# A minibinder against the sporulation protein YqfC

Target, YqfC from Bacillota (possibly a single domain): MQSRKRGRLQRLAGLLEIPQDIVMDLPRITMLGNKQLLIENHKGIIEYTSSLIRIKLNQGELIVTGTDLTLGNLQVEQILVEGTVGELKYDP

Starting binder, 87 residues: GKVYVYVDQKQGDKEQEHEFIMQADIKSKDDLIAEIEKFASKAGRYYKREELNDYDEDNKAITITLYDEDDDENYMTIRFSLNKLED

This is the structural model for those sequences.
């Protein structure tokens, strides 16, 4: 009785299993305090000022607002934003 | 005024492009060179070498290429232009 219900939960998890390449295409956003922001799996920068950086994602955009914003590092799959980050908005 | 920015990157088999507009007070060629060097020093801080290409008078544009080794597999090309560039 109980194994069937747990087996149903495992089948549901299998049905929700997404191919690894789709999951790895999701953006990963990591914030260290309010001074550094690492964006991975991005689709490029589309707007860049000291108060606003806008980054294209697979779906939508990430809008970073703050003060003294600059790029600390720009890599193919990673953007490091430095400065004082005030707000993050994930805008579909 | 507007500075059109184009960044092309390669790291092994992976490539990335960025295209955006910056605002900067550009009154001369030297101003544009100073701005691209400032951008490169931050965005490409881990690259060991750089090469500044000749100023493009027709487009009022400058290009800098950043790389670590004599390796066509890892580089960043940054272009600042006062005019929108067409491919």
């Amino acid at each position: 009785m109980q194994s069937r219900k747990r087996g149903r939960l495992q089948r549901l998890a299998g049905l929700l299993e997404i191919p690894q390449d789709i999951v790895m295409d999701l953006p990963r956003i990591t914030m260290l305090g309010n001074k550094q922001l690492l964006i991975e799996n991005h689709k490029g920068i589309i707007e860049y000022t000291s108060s606003l950086i806008r980054i294209k994602l697979n779906q939508g955009e990430l809008i970073v607002t703050g003060t003294d914003l600059t790029l600390g590092n720009l890599q193919v799959e990673q953007i490091l934003v430095e400065g004082t980050v005030g707000e993050l908005k994930y805008d579909p | 005024g507007k500075v059109y920015v184009y960044v092309d990157q390669k790291q092994g088999d992976k490539e990335q492009e960025h295209e955006f507009i910056m605002q900067a007070d550009i009154k001369s060629k030297d101003d544009l060179i100073a701005e691209i060097e400032k951008f490169a020093s931050k965005a490409g801080r881990y690259y060991k070498r750089e090469e500044l290409n000749d100023y493009d008078e027709d487009n009022k544009a400058i290009t800098i290429t950043l790389y670590d080794e004599d390796d066509d597999e890892n580089y960043m090309t940054i272009r600042f232009s006062l005019n929108k560039l067409e491919d």

The site spanned two stretches of the target's strands and loops, His42 to Thr49 and Thr70 to Glu77, plus Glu82. The binder met it mainly with its first two strands, its first helix and an adjoining loop. Every structure here was predicted and every binding verdict computed from those models, with nothing measured.

## The binder's first two strands

Trial 1 was H18F+I21V, and predicted binding rose. On strand 2, the binder's His18 had rested against the target's Gly44, Ile45 and Leu74, hydrogen bonding to the Ile45 backbone. Phenylalanine gave up that bond but offered the same greasy patch a nonpolar ring. The binder's Val21 also paired backbone to backbone with the target's Tyr48, which Ile21 had only grazed. Either swap could have helped, and the pair became the best design so far.

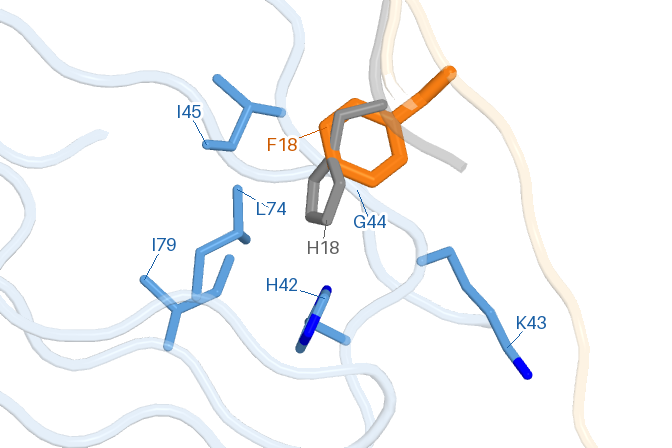
H18F beside the target's Gly44, Ile45 and Leu74, with the old side chain gray, the new one orange and target residues blue. Dashes in these pictures mark polar contacts in a single prediction; the text counts only contacts that most of the models share.

With Q9I+F20I in trial 2, modelled binding stayed put. On strand 1, the binder's Ile9 replaced glutamine's hydrogen bond to the target's Leu74 backbone with packing on that residue. Its Ile20 kept the target's Ile45 and reached Glu47, but lost Ile46 and Tyr48. Gains and losses may have cancelled, and neither swap was kept.

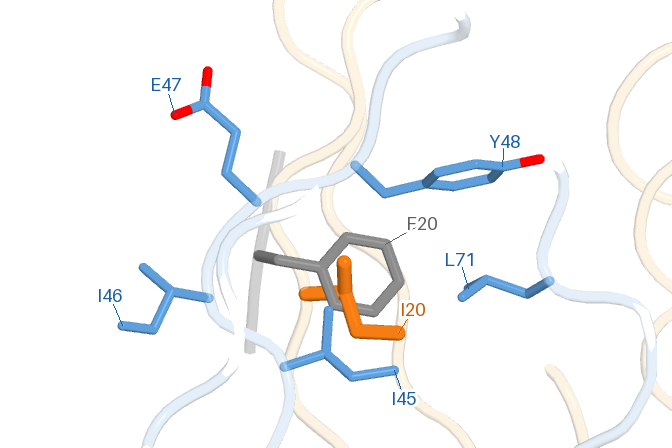
F20I with the target's Ile45, Ile46, Glu47 and Tyr48.

The F20I+N74K variant of trial 3 was predicted to bind much worse and was dropped. It had no reliable placement on the target. The binder's Asn74, on strand 5, had made no lasting contact, so losing the Phe20 ring with nothing to compensate was one plausible cause.

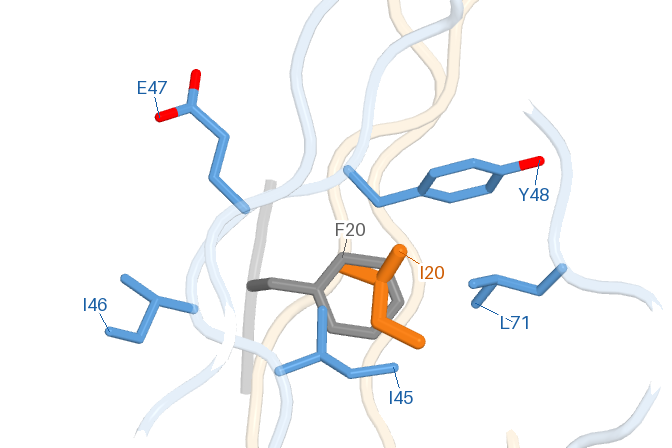
F20I near the target's Ile45, Ile46 and Tyr48.

Given Q11E+F20I in trial 4, expected binding fell steeply, and the pair was discarded. The binder's Gln11, on strand 1, had touched the target's Val76 and hydrogen bonded to its backbone. With no dependable model of the complex, the new charge could not be separated from the smaller side chain at 20.

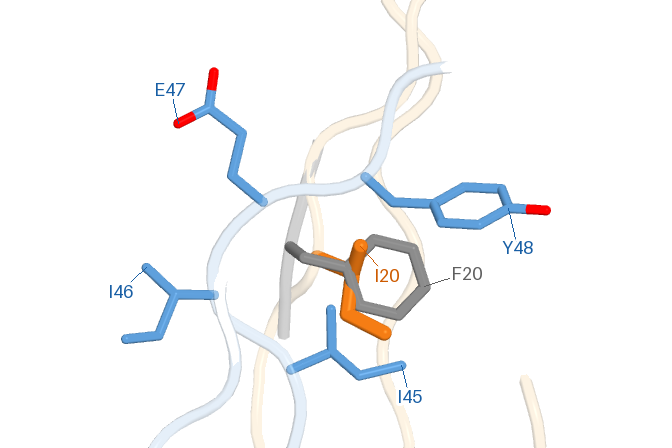
F20I laid onto the earlier design's pose, by the target's Ile45, Ile46 and Tyr48.

For F18Q+E19L, trial 5, computed binding went sharply down, and neither swap stayed. The binder's Gln18 bonded to the target's Ile45 backbone but no longer packed on Ile45 or Leu74, while position 19 only brushed the target either way. A hydrogen bond seemed a poor substitute for covering that nonpolar patch.

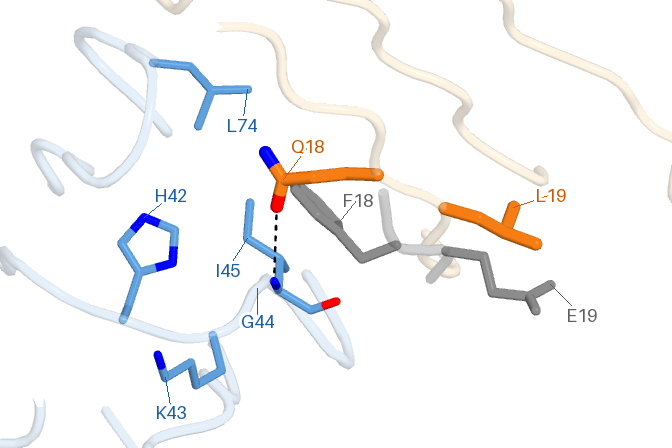
F18Q+E19L with the target's Gly44, Ile45 and Leu74.

The Q9Y+E19V variant of trial 6 was modelled as binding far more weakly and was set aside. Its position on the target was uncertain. Tyrosine may have been too bulky for the binder's position 9, beside the target's Leu74, Gln75 and Val76, though the swap at the peripheral Glu19 could also have contributed.

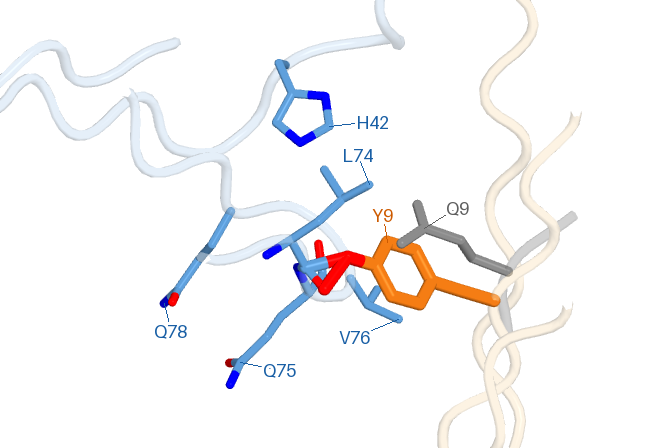
Q9Y against the target's Leu74, Gln75 and Val76.

Trial 7 combined Q9I+Q11E+F20I, and predicted binding rose, making this the best design so far. The binder's Ile9 lay across the target's Leu74, Gln75 and Val76, and its Ile20 on Ile45 and Glu47. Its Glu11 held the Val76 backbone hydrogen bond that Gln11 had lost in trial 2. Only Q11E distinguished the design from that trial, and only Q9I from trial 4, so each helped when the other two swaps were present. Perhaps the packing of Ile9 steadied the strand enough for glutamate to make its bond.

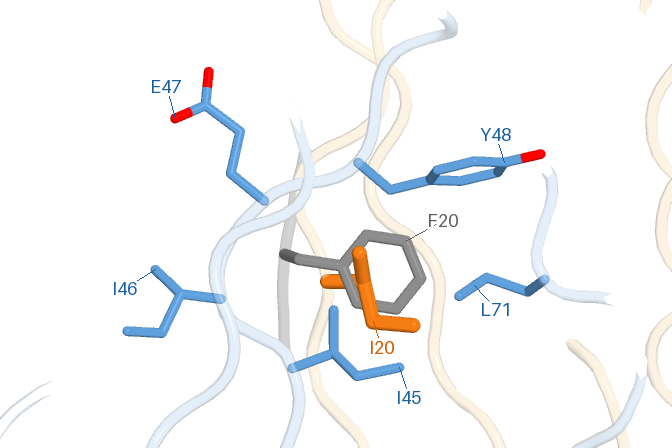
F20I among the target's Ile45, Ile46, Glu47 and Tyr48.

## The helix and strand 2

With I9V+V21P+A43I in trial 8, modelled binding went down, and the swaps were dropped. The binder's shorter Val9 no longer reached the target's Val76. Its Pro21, having no backbone NH, lost the strand pairing with the target's Ile46 and Tyr48. In the binder's helix, Ile43 packed on the target's Asn73 and Leu74 but forfeited alanine's backbone bonds to Leu71 and Leu74. Any of these losses could have mattered.

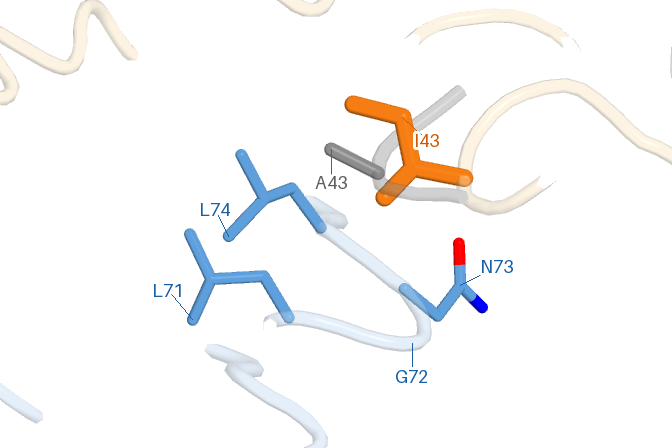
A43I beside the target's Leu71, Asn73 and Leu74.

The Q16N+I20T+K42R variant of trial 9 was expected to bind much worse and was rejected. No convincing complex emerged. On the binder's strand 2, asparagine shortened a side chain that had reached the target's His42 and Val76, and threonine put a hydroxyl where isoleucine had met Ile45. The helix's Lys42 had only skimmed the target, and blame could not be apportioned.

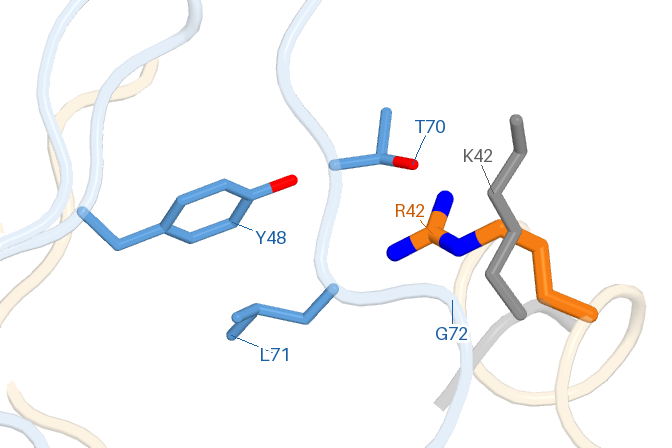
K42R laid onto the earlier design's pose, near the target's Thr70, Leu71 and Gly72.

Given Q16M+L85F in trial 10, computed binding rose, and this became the best design so far. The binder's Met16 lost glutamine's hydrogen bond to the target's Val76 backbone, but kept the packing on His42 and Val76 and added Lys43. A long, flexible, nonpolar side chain plausibly suited that surface. The binder's position 85, in a loop, had no persistent target contact with either residue, so methionine was the likelier contributor, though it was not tested alone.

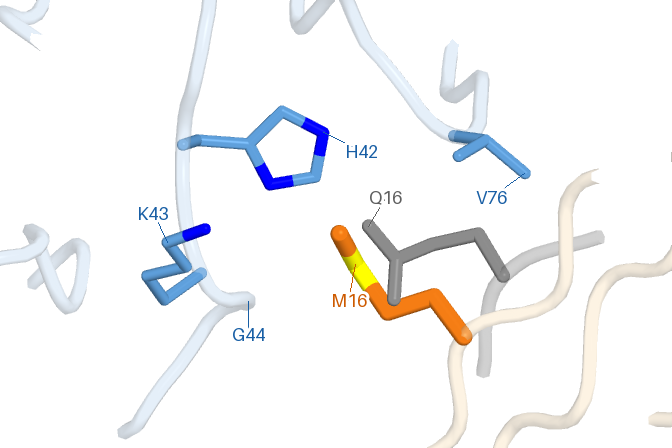
Q16M with the target's His42, Lys43 and Val76.

For F18H+T77E, trial 11, predicted binding went down, and the pair was not kept. The binder's restored His18 regained its bond to the target's Ile45 backbone and touched Ile79, but let go of Leu74. The binder's position 77, on strand 5, stayed clear of the interface. As with glutamine, a polar group at 18 appeared not to repay the lost packing.

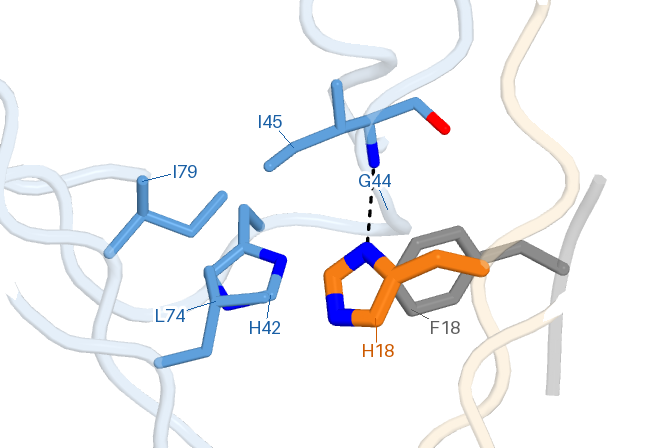
F18H among the target's Gly44, Ile45, Leu74 and Ile79.

The F18W+K42R variant of trial 12 was modelled as binding far worse and was discarded. The binder's Trp18 kept phenylalanine's partners and added the target's His42, while its Met16 lost the target's Lys43. Its Arg42 touched the target's Thr70 instead of Leu71. The larger ring may have crowded the site, but these modest shifts did not explain so large a fall.

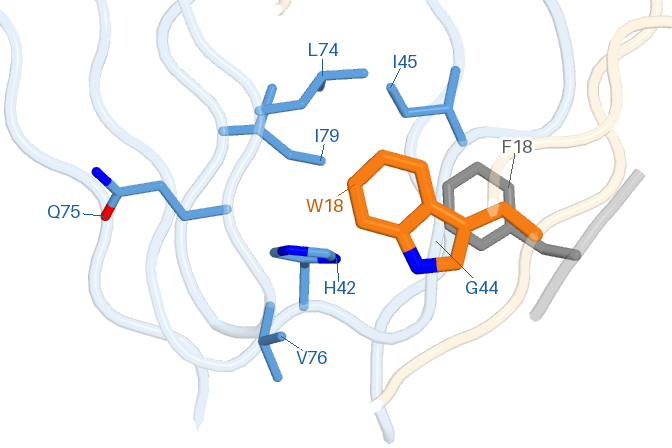
F18W by the target's His42, Gly44, Ile45 and Leu74.

## Around the target's Asn73 to Glu77

Trial 13 was E11Y+E19V+M76W, and expected binding dropped heavily, so none was retained. The binder could not be placed with confidence. Big aromatics had replaced its Glu11, which bonded to the target's Val76 backbone, and its Met76, which reached the target's Leu74 from strand 5. Either might have been too large, and the binder's Val19 had also featured in the poor result of trial 6.

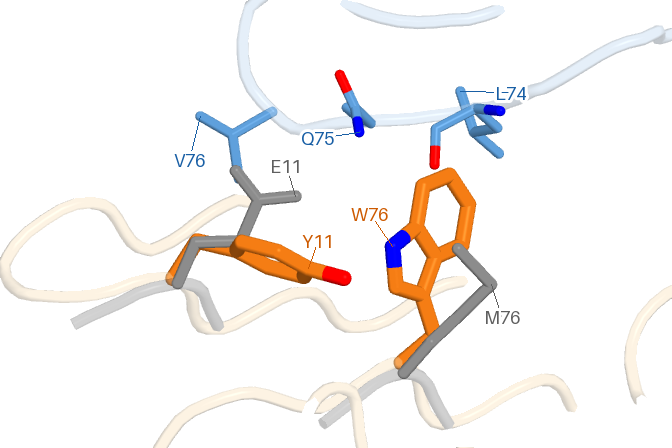
M76W and E11Y laid onto the earlier design's pose, with the target's Leu74, Gln75 and Val76.

With V7A+A43Y in trial 14, computed binding went far down, and both swaps were dropped. The binder's Ala7 lost valine's faint touch on the target's Leu74. Its Tyr43 made new hydrogen bonds to the target's Tyr48 and Leu71 backbone, but the backbone pairing with Leu74 disappeared, and the binder's Phe39 came off Tyr48 and Leu71. Bulk at 43 probably disturbed how the helix sat.

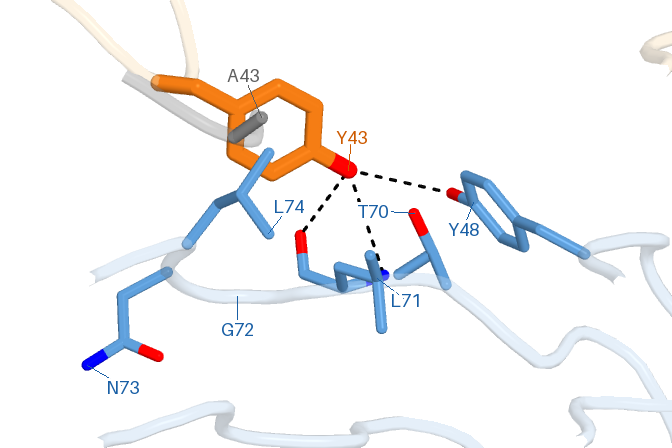
A43Y among the target's Tyr48, Leu71, Asn73 and Leu74.

The K14M+F18Y+A43G variant of trial 15 was predicted to bind much worse and was rejected. The binder's Met14 could not make lysine's salt bridge to the target's Glu77. Its Tyr18 added hydrogen bonds to the target's His42 and Gln75 backbone, while its Glu11 lost the bond to Val76. Its Gly43 kept the backbone bond to the target's Leu74 but had no methyl to pack there. The new bonds apparently did not offset these losses.

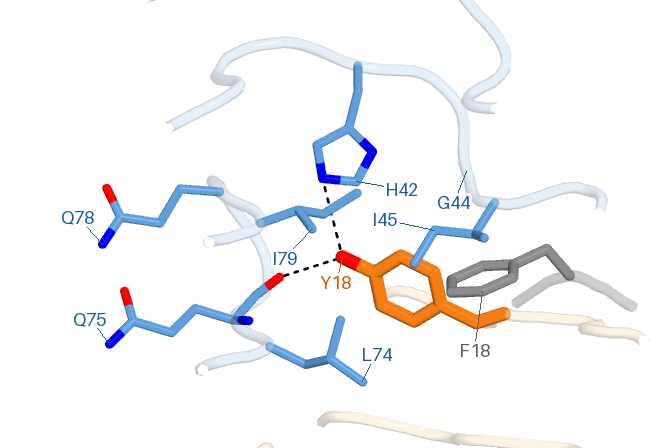
F18Y with the target's His42, Ile45, Leu74 and Gln75.

Given E11P+Y46F in trial 16, modelled binding fell sharply, and the pair was discarded. There was no trustworthy complex to inspect. Proline may have distorted the binder's strand 1 where it met the target's Val76. Removing the hydroxyl of the binder's loop residue Tyr46, which lay on the target's Asn73, looked milder, but its effect was not isolated.

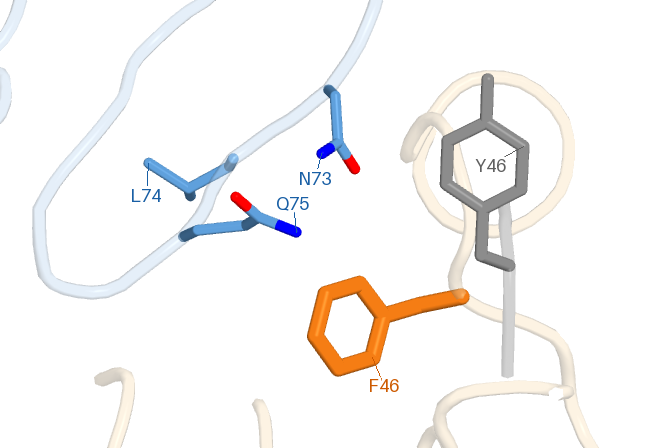
Y46F laid onto the earlier design's pose, beside the target's Asn73 and Leu74.

## The whole interface

The best design overall came from trial 10 and carried Q9I+Q11E+Q16M+H18F+F20I+I21V+L85F. It was predicted to bind far better than the starting binder, with a confidently modelled interface.

Final sequence: GKVYVYVDIKEGDKEMEFEIVMQADIKSKDDLIAEIEKFASKAGRYYKREELNDYDEDNKAITITLYDEDDDENYMTIRFSLNKFED

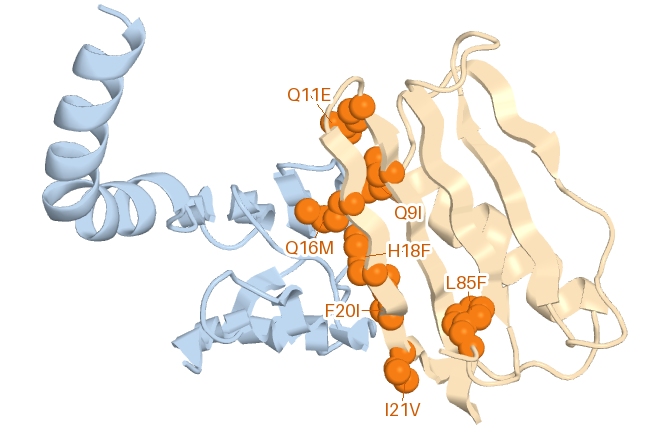
The final complex, with the target pale blue, the binder pale orange and side chains that differ from the start as orange spheres.

## What this target wants

The predictions favored nonpolar cover for the target's Ile45, Leu74 and Val76. On the binder, that meant isoleucine at 9, methionine at 16 and phenylalanine at 18, with Met76 also meeting the target's Leu74. Isoleucine at 20 was acceptable in the company of Ile9, and Glu11 helped alongside both.

They also favored keeping the binder's backbone pairing, from Val21 to the target's Ile46 and Tyr48 and from Ala43 to Leu74. Around that core, the binder's Met22 and Phe39 rested on the target's Tyr48, while its Lys14 and Arg45 made salt bridges to the target's Glu77 and Glu82.

The computed results argued against polar or larger residues at the binder's position 18, replacing alanine at 43, proline in the contacting strands, and large aromatics at 9, 11 or 76. Those swaps all came with others, so each warning is an inference. Extra hydrogen bonds did not rescue predicted binding in the variants that gave up close packing.